The target was a bacterial DUF6285 domain-containing protein, with this sequence: MREHPKGDALLACARRLLRDQVLPALPAERKHALLMALNAMSIAERQLANGDEPERVELGELQALLDDEQVTLAEANRRLAGLIRAGYGDPGQARRSALVEQLREQGLRRLAESNPKVLPKAAR

The starting binder was a 68-residue minibinder: MTLSEFLEAIYESKDPTLEVNYDPDEDDPLLFAFVAFQFSSDFIVVVNTPEGRYVTELGIITFEEKED

A model of the two together, with the target as the first chain:
């Protein structure tokens, strides 16, 4: 028995239907909202395809940054936000390079899911 | 603007749109967009740079070339 479609495959089908049959029929002032929704569906498709891997990588990075293997992902990001709010990522701070690099790594990973065309490697 | 000032502005803002002018001598103009993306999913954040602007909305980062 075949497995039923995964969530990313269902999203792809829905996105294609909306793009092909609904988008052309919309008045111009409504097209932007639908295009944003289709893009959000594409992002969700890539997230479902990646599964837990990006979050497992992020957790490992944050556990090393915080020197704490017991922290959860949610707590780690809360502590990261706290460090930023306390000024440790500001110019002249000893931890700035590490915090900026962590934010950059997390952001690039999220960018690969949200808009992979902008990734630095494409501009060689 | 520093990272601490930016994150505080996000938490204190009542306006769903926050505009920031990026200093070209800073690290990476995407850095503020990444911070907004990571810590504020309900806001539209615009980071203005000399080359154009980065816009975060609904967890999406886009780049708009500078035009007036």
């Amino acid at each position: 028995m075949r497995e039923h479609p995964k969530g990313d495959a269902l999203l792809a089908c829905a996105r294609r239907l909306l793009r092909d049959q609904v988008l052309p029929a919309l008045p111009a002032e409504r097209k932007h909202a639908l295009l944003m929704a289709l893009n959000a569906m594409s992002i969700a498709e890539r997230q479902l395809a990646n599964g837990d891997e990006p979050e497992r990588v992020e957790l490992g990075e944050l556990q090393a940054l915080l020197d704490d293997e017991q922290v959860t992902l949610a707590e780690a990001n809360r502590r990261l936000a706290g460090l930023i709010r306390a000024g440790y990522g500001d110019p002249g701070q000893a931890r700035r390079s590490a915090l900026v690099e962590q934010l950059r790594e997390q952001g690039l990973r999220r960018l690969a899911e949200s808009n992979p065309k902008v990734l630095p490697k494409a501009a060689r | 603007m520093t990272l601490s000032e930016f994150l505080e502005a996000i938490y204190e803002s009542k306006d769903p749109t926050l505009e920031v002018n990026y200093d070209p001598d800073e690290d990476d103009p995407l850095l503020f967009a990444f911070v907004a993306f990571q810590f504020s999913s309900d806001f539209i954040v615009v980071v203005n740079t000399p080359e154009g602007r980065y816009v975060t909305e609904l967890g999406i980062i886009t780049f708009e070339e500078k035009e007036d």

The site was mostly helical. The binder's first helix lay against target A81, I84 and R85, with its beginning hydrogen-bonded to target D90. Its second helix covered the target from V100 to R110, an acidic binder loop faced target R96 and R104, and its fourth strand reached target I43, L111 and N115. All structures here were predicted, and every verdict on binding was computed from their interfaces rather than measured. Each design was made from the best one so far, called the template.

With F34→M, the predicted interface became stronger. In the binder's second helix, methionine rested against target R104, G107 and L108, just as phenylalanine had. A flexible chain may have fitted the surface around the glycine better than a rigid ring. This design became the template.

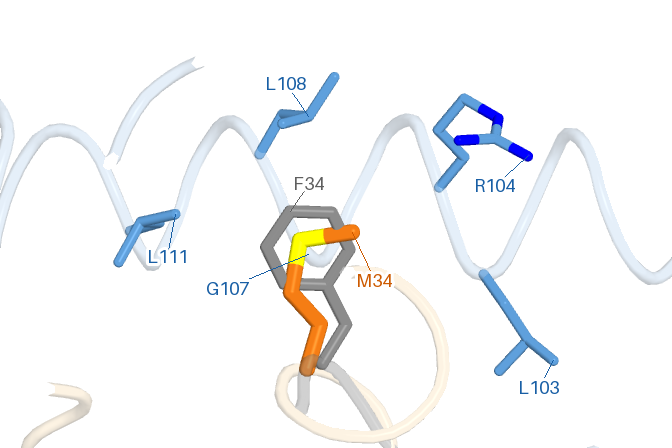
F34→M beside target L103, R104, G107, L108 and L111, with the old side chain gray, the new one orange and the target's residues blue. Only one of the repeated predictions is pictured each time, with dashes for its possible hydrogen bonds; a bond that most other predictions lack is treated as absent in the text.

Against the template, the Q38→W design was predicted to be the weaker binder. Glutamine, also in the second helix, had hydrogen-bonded to target Q106 and leaned on R110. Tryptophan touched target E58, N77, Q106 and R110, but its hydrogen bond went to N77. The broader contact apparently did not repay the cost of placing a large ring among polar side chains.

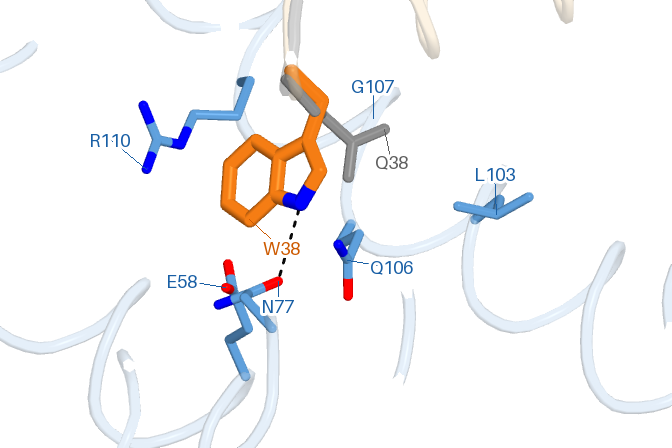
Q38→W among target E58, N77, L103, Q106, G107 and R110.

Together, L3→N, E8→W and Y11→E appeared to compromise modelled binding severely. In the template's first helix, the L3 backbone had bonded to target D90, while E8 formed a salt bridge with target R85 and Y11 lay against that arginine. The new binder could not be placed reliably on the target, so neither its contacts nor the share of each change could be read.

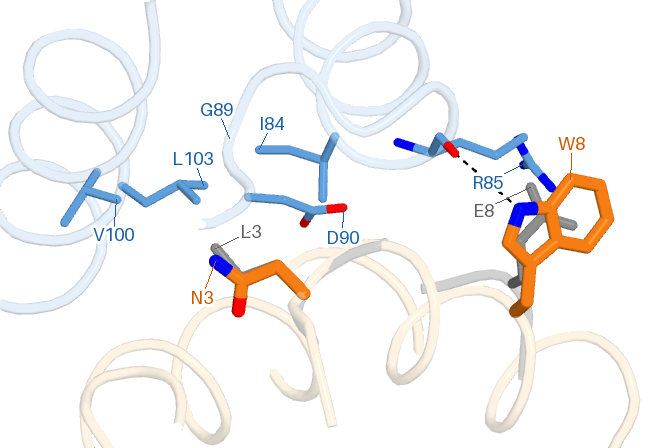
L3→N and E8→W with target I84, R85, G89, D90, V100 and L103.

After F37→Q, computed affinity improved. Phenylalanine in the second helix had rested against target R110 and S114, whereas glutamine hydrogen-bonded to S114. An amide can pair with a serine hydroxyl, which probably suited this polar patch better than a hydrophobic ring did. The change joined M34 in the template.

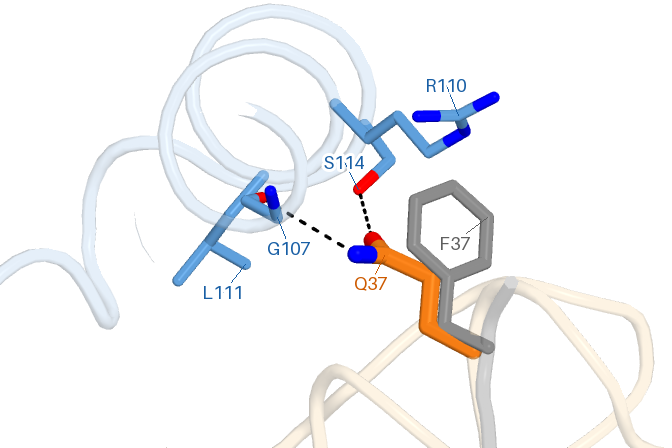
F37→Q beside target G107, R110, L111 and S114.

As a variant of this template, V55→I was predicted to be about as effective a binder. Neither side chain, in the third strand, kept in contact with the target, and the change was not retained.

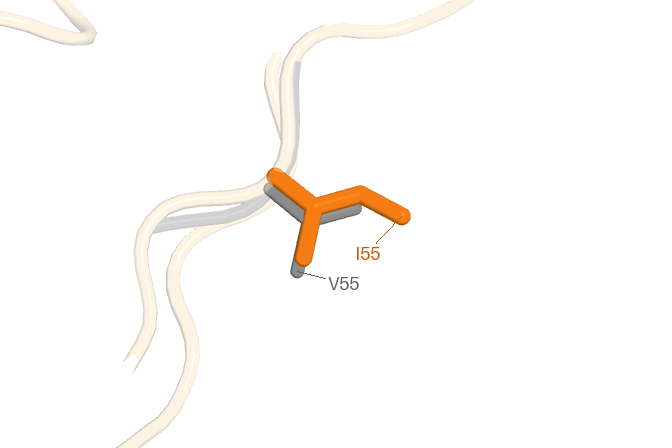
V55→I, with no target residue near enough to draw.

Checked in silico, E8→D looked like an even trade. The shorter acid preserved the first helix's salt bridge to target R85, and binder E12 also paired with that arginine. The added pairing brought no evident benefit, and the template stood.

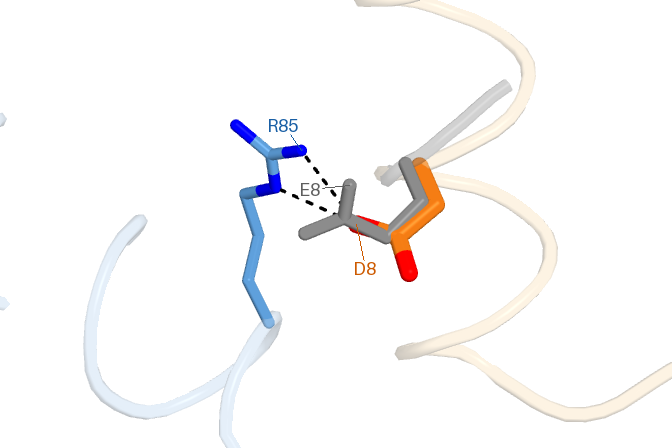
E8→D beside target R85.

Under N21→D, the modelled interface became neither stronger nor weaker. The change put a negative charge in the first strand, at a position with no lasting target contact before or after. The template kept its asparagine.

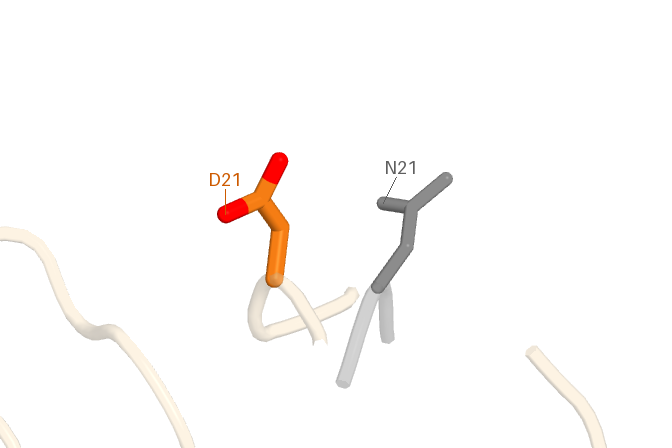
N21→D, with no target residue within drawing range.

A design combining P24→G, R53→K and T56→I was expected to bind more strongly than the template. Position 24 lay in a binder loop and the others in the third strand, and none engaged the target steadily in either form. Nearby, binder E26 gained contact with target P91. Glycine may have let the loop settle differently, but the contacts did not establish a cause, and no change could be credited alone. All three entered the template.

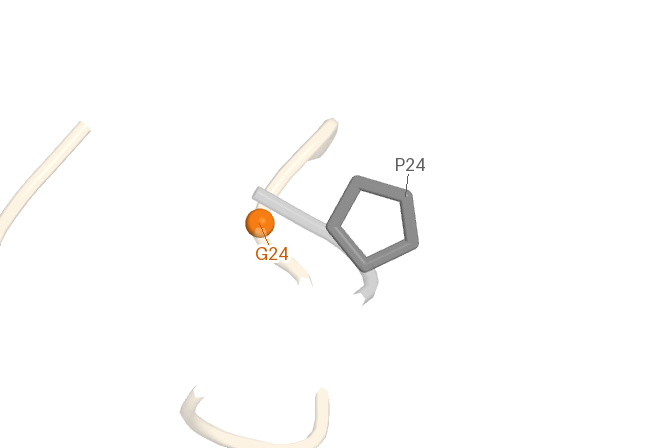
P24→G, with no target residue close enough to show.

The combination of L3→S, E8→D and I60→L appeared to weaken predicted binding greatly. In the first helix, serine still hydrogen-bonded to target D90 and aspartate still paired with target R85. In the fourth strand, leucine kept the contact with target I43 and added N115. These contacts did not explain the loss. The earlier tolerance of E8→D cast suspicion on the other changes, or on the combination.

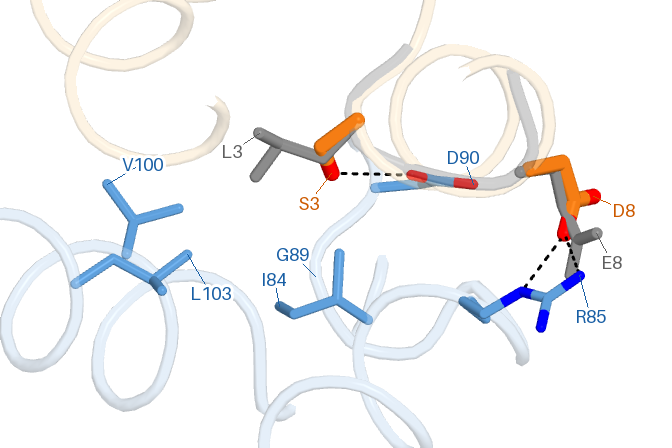
L3→S and E8→D with target I84, R85, G89, D90, V100 and L103.

After E8→K, Y54→Q and T62→A, computed affinity was sharply reduced. Lysine gave up the salt bridge and only grazed target R85, a residue of like charge. Glutamine in the third strand lost the tyrosine's contact with target V118, and alanine in the fourth brushed target N115 where threonine had also brushed V118. Binder E26 lost its backbone hydrogen bond to target R96 as well. Charge reversal and lost hydrophobic contact were both plausible causes, and this design could not separate them.

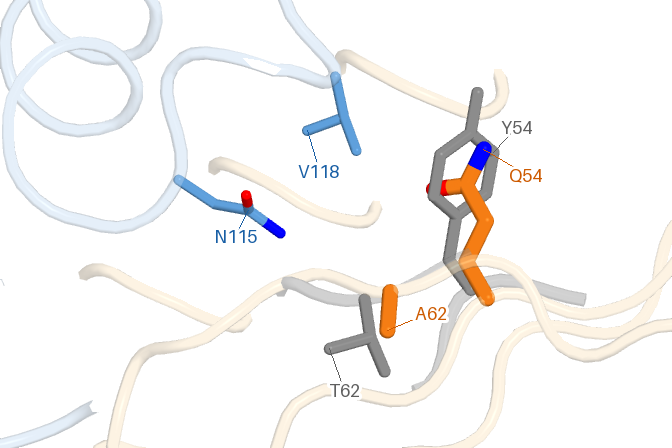
T62→A and Y54→Q near target N115 and V118.

The L30→Y variant of the template was predicted to be a far weaker binder. Leucine in the second helix had nestled against target L111 and P120. Tyrosine kept P120 and hydrogen-bonded to the backbone of target V118, but lost L111, and the backbone bond between binder E26 and target R96 disappeared. The aromatic side chain probably fitted this hydrophobic spot less well, despite its new bond.

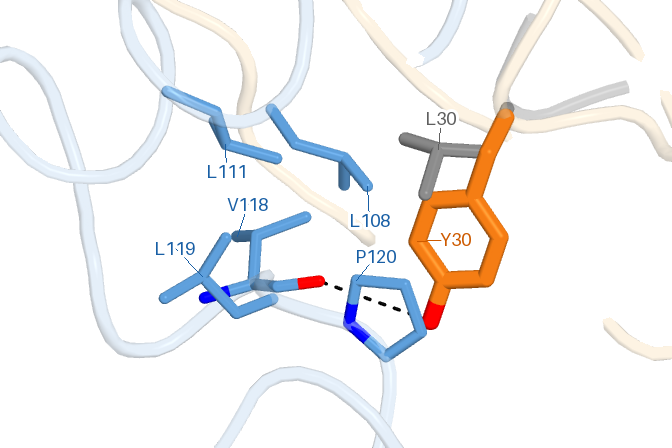
L30→Y among target L108, L111, V118, L119 and P120.

Modelled again, now on the current template, E8→D looked like neither a gain nor a loss. Aspartate held the salt bridge to target R85 as glutamate had. The heavy predicted loss with L3→S and I60→L therefore seemed to require at least one of those changes. The template kept E8.

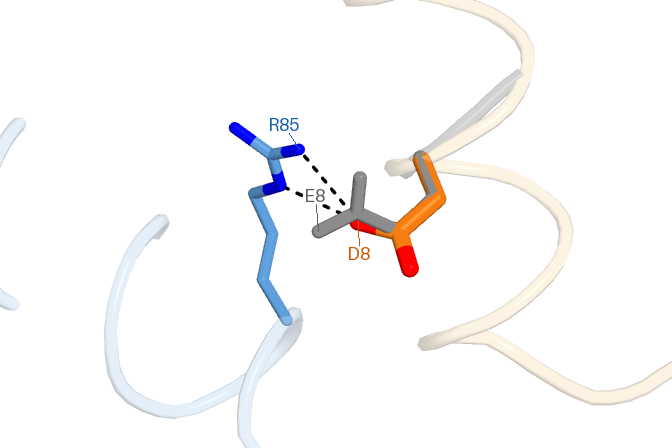
E8→D facing target R85.

With F32→Y, the predicted interface stayed about as strong. Although this position belonged to the second helix, neither ring made steady contact with the target. Binder E26 exchanged its backbone hydrogen bond to target R96 for a salt bridge, and the change was not carried forward.

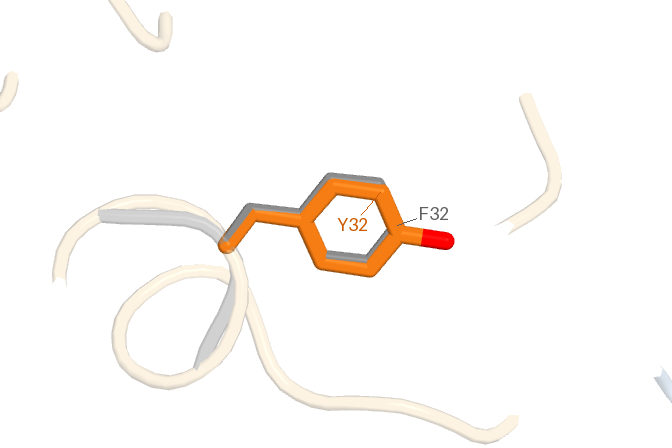
F32→Y, with no target residue near enough to appear.

Compared with the template, a design bearing T2→K, E26→W and I60→V was computed to bind about equally well. Lysine near the binder's N-terminus lay against target D90 as threonine had. Tryptophan gave up the loop glutamate's contacts with target P91 and R96, and valine only skimmed target N39, I43, S114 and N115, where isoleucine had sat against I43. Elsewhere, binder Q37 gained target R110 and binder L30 lost target L111. The lost contacts may have been dispensable, or the effects may have cancelled. The template stood.

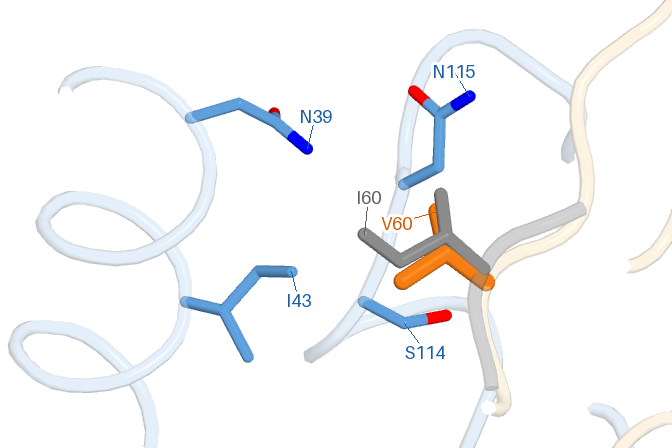
I60→V near target N39, I43, S114 and N115.

In the prediction, S40→A appeared neutral for binding. This binder loop position had no stable target contact with or without its hydroxyl. Binder E26 again traded its backbone bond to target R96 for a salt bridge, and the template kept serine.

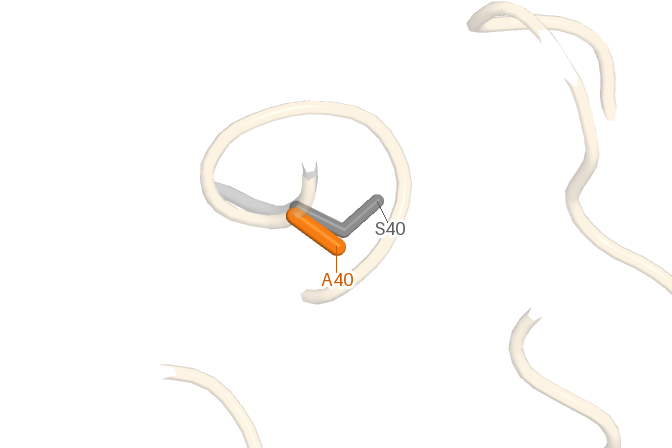
S40→A, with no target residue close enough to draw.

After L30→F, expected affinity was reduced. Phenylalanine kept the leucine's contacts with target L111 and P120 and added L108, while binder Q37 gained a hydrogen bond to the backbone of target G107. However, binder L31 parted from target R104, and binder Y54 from target V118. Taken with the tyrosine result, this suggested that a ring at position 30 was bulky enough to disturb the fit elsewhere.

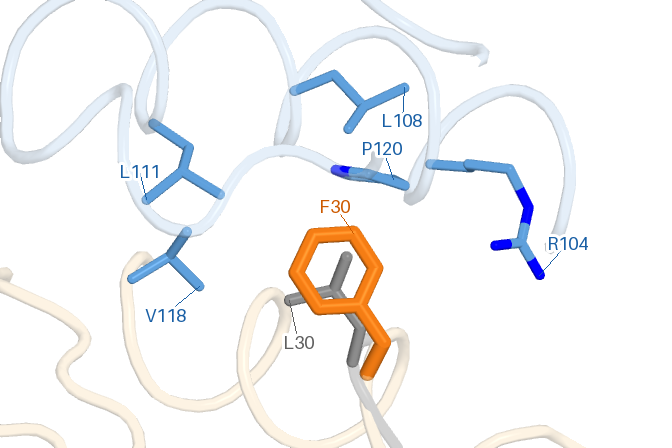
L30→F among target R104, L108, L111, V118 and P120.

The best design carried F34→M, F37→Q, P24→G, R53→K and T56→I. It was predicted to bind far better than the starting binder, and its interface was modelled with confidence. Its sequence was: MTLSEFLEAIYESKDPTLEVNYDGDEDDPLLFAMVAQQFSSDFIVVVNTPEGKYVIELGIITFEEKED

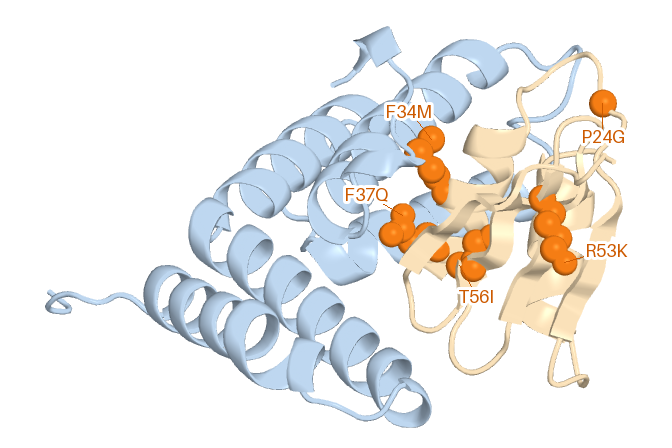
The whole final complex, with the target pale blue, the binder pale orange and the side chains that differ from the start as orange spheres.

The predictions favored a binder whose second helix matched the target in both size and polarity. That meant leucine at 30 against target L111 and P120, methionine at 34 over target G107 and L108, glutamine at 37 for target S114, and glutamine at 38 for target N77 and Q106. At each of these positions, the aromatic residues examined fared worse, even when they touched more of the target. Binder L31 and V35 covered target L103, and binder D27 and D28 paired with target R96 and R104, though none of these was varied.

In the first helix, the favored arrangement had L3 and S4 hydrogen-bonded to target D90, L7 and Y11 against target R85, and an acid of either length at 8 to pair with that arginine. In the strands, it kept Y54, I60 and I61 against the target's hydrophobic V118, I43 and L111. Designs that made position 3 polar or removed the acid at 8 fared much worse, although always alongside other changes. Single changes away from the interface made little difference, and the clearest thing the predictions advised against was aromatic bulk at binder positions 30, 34, 37 and 38.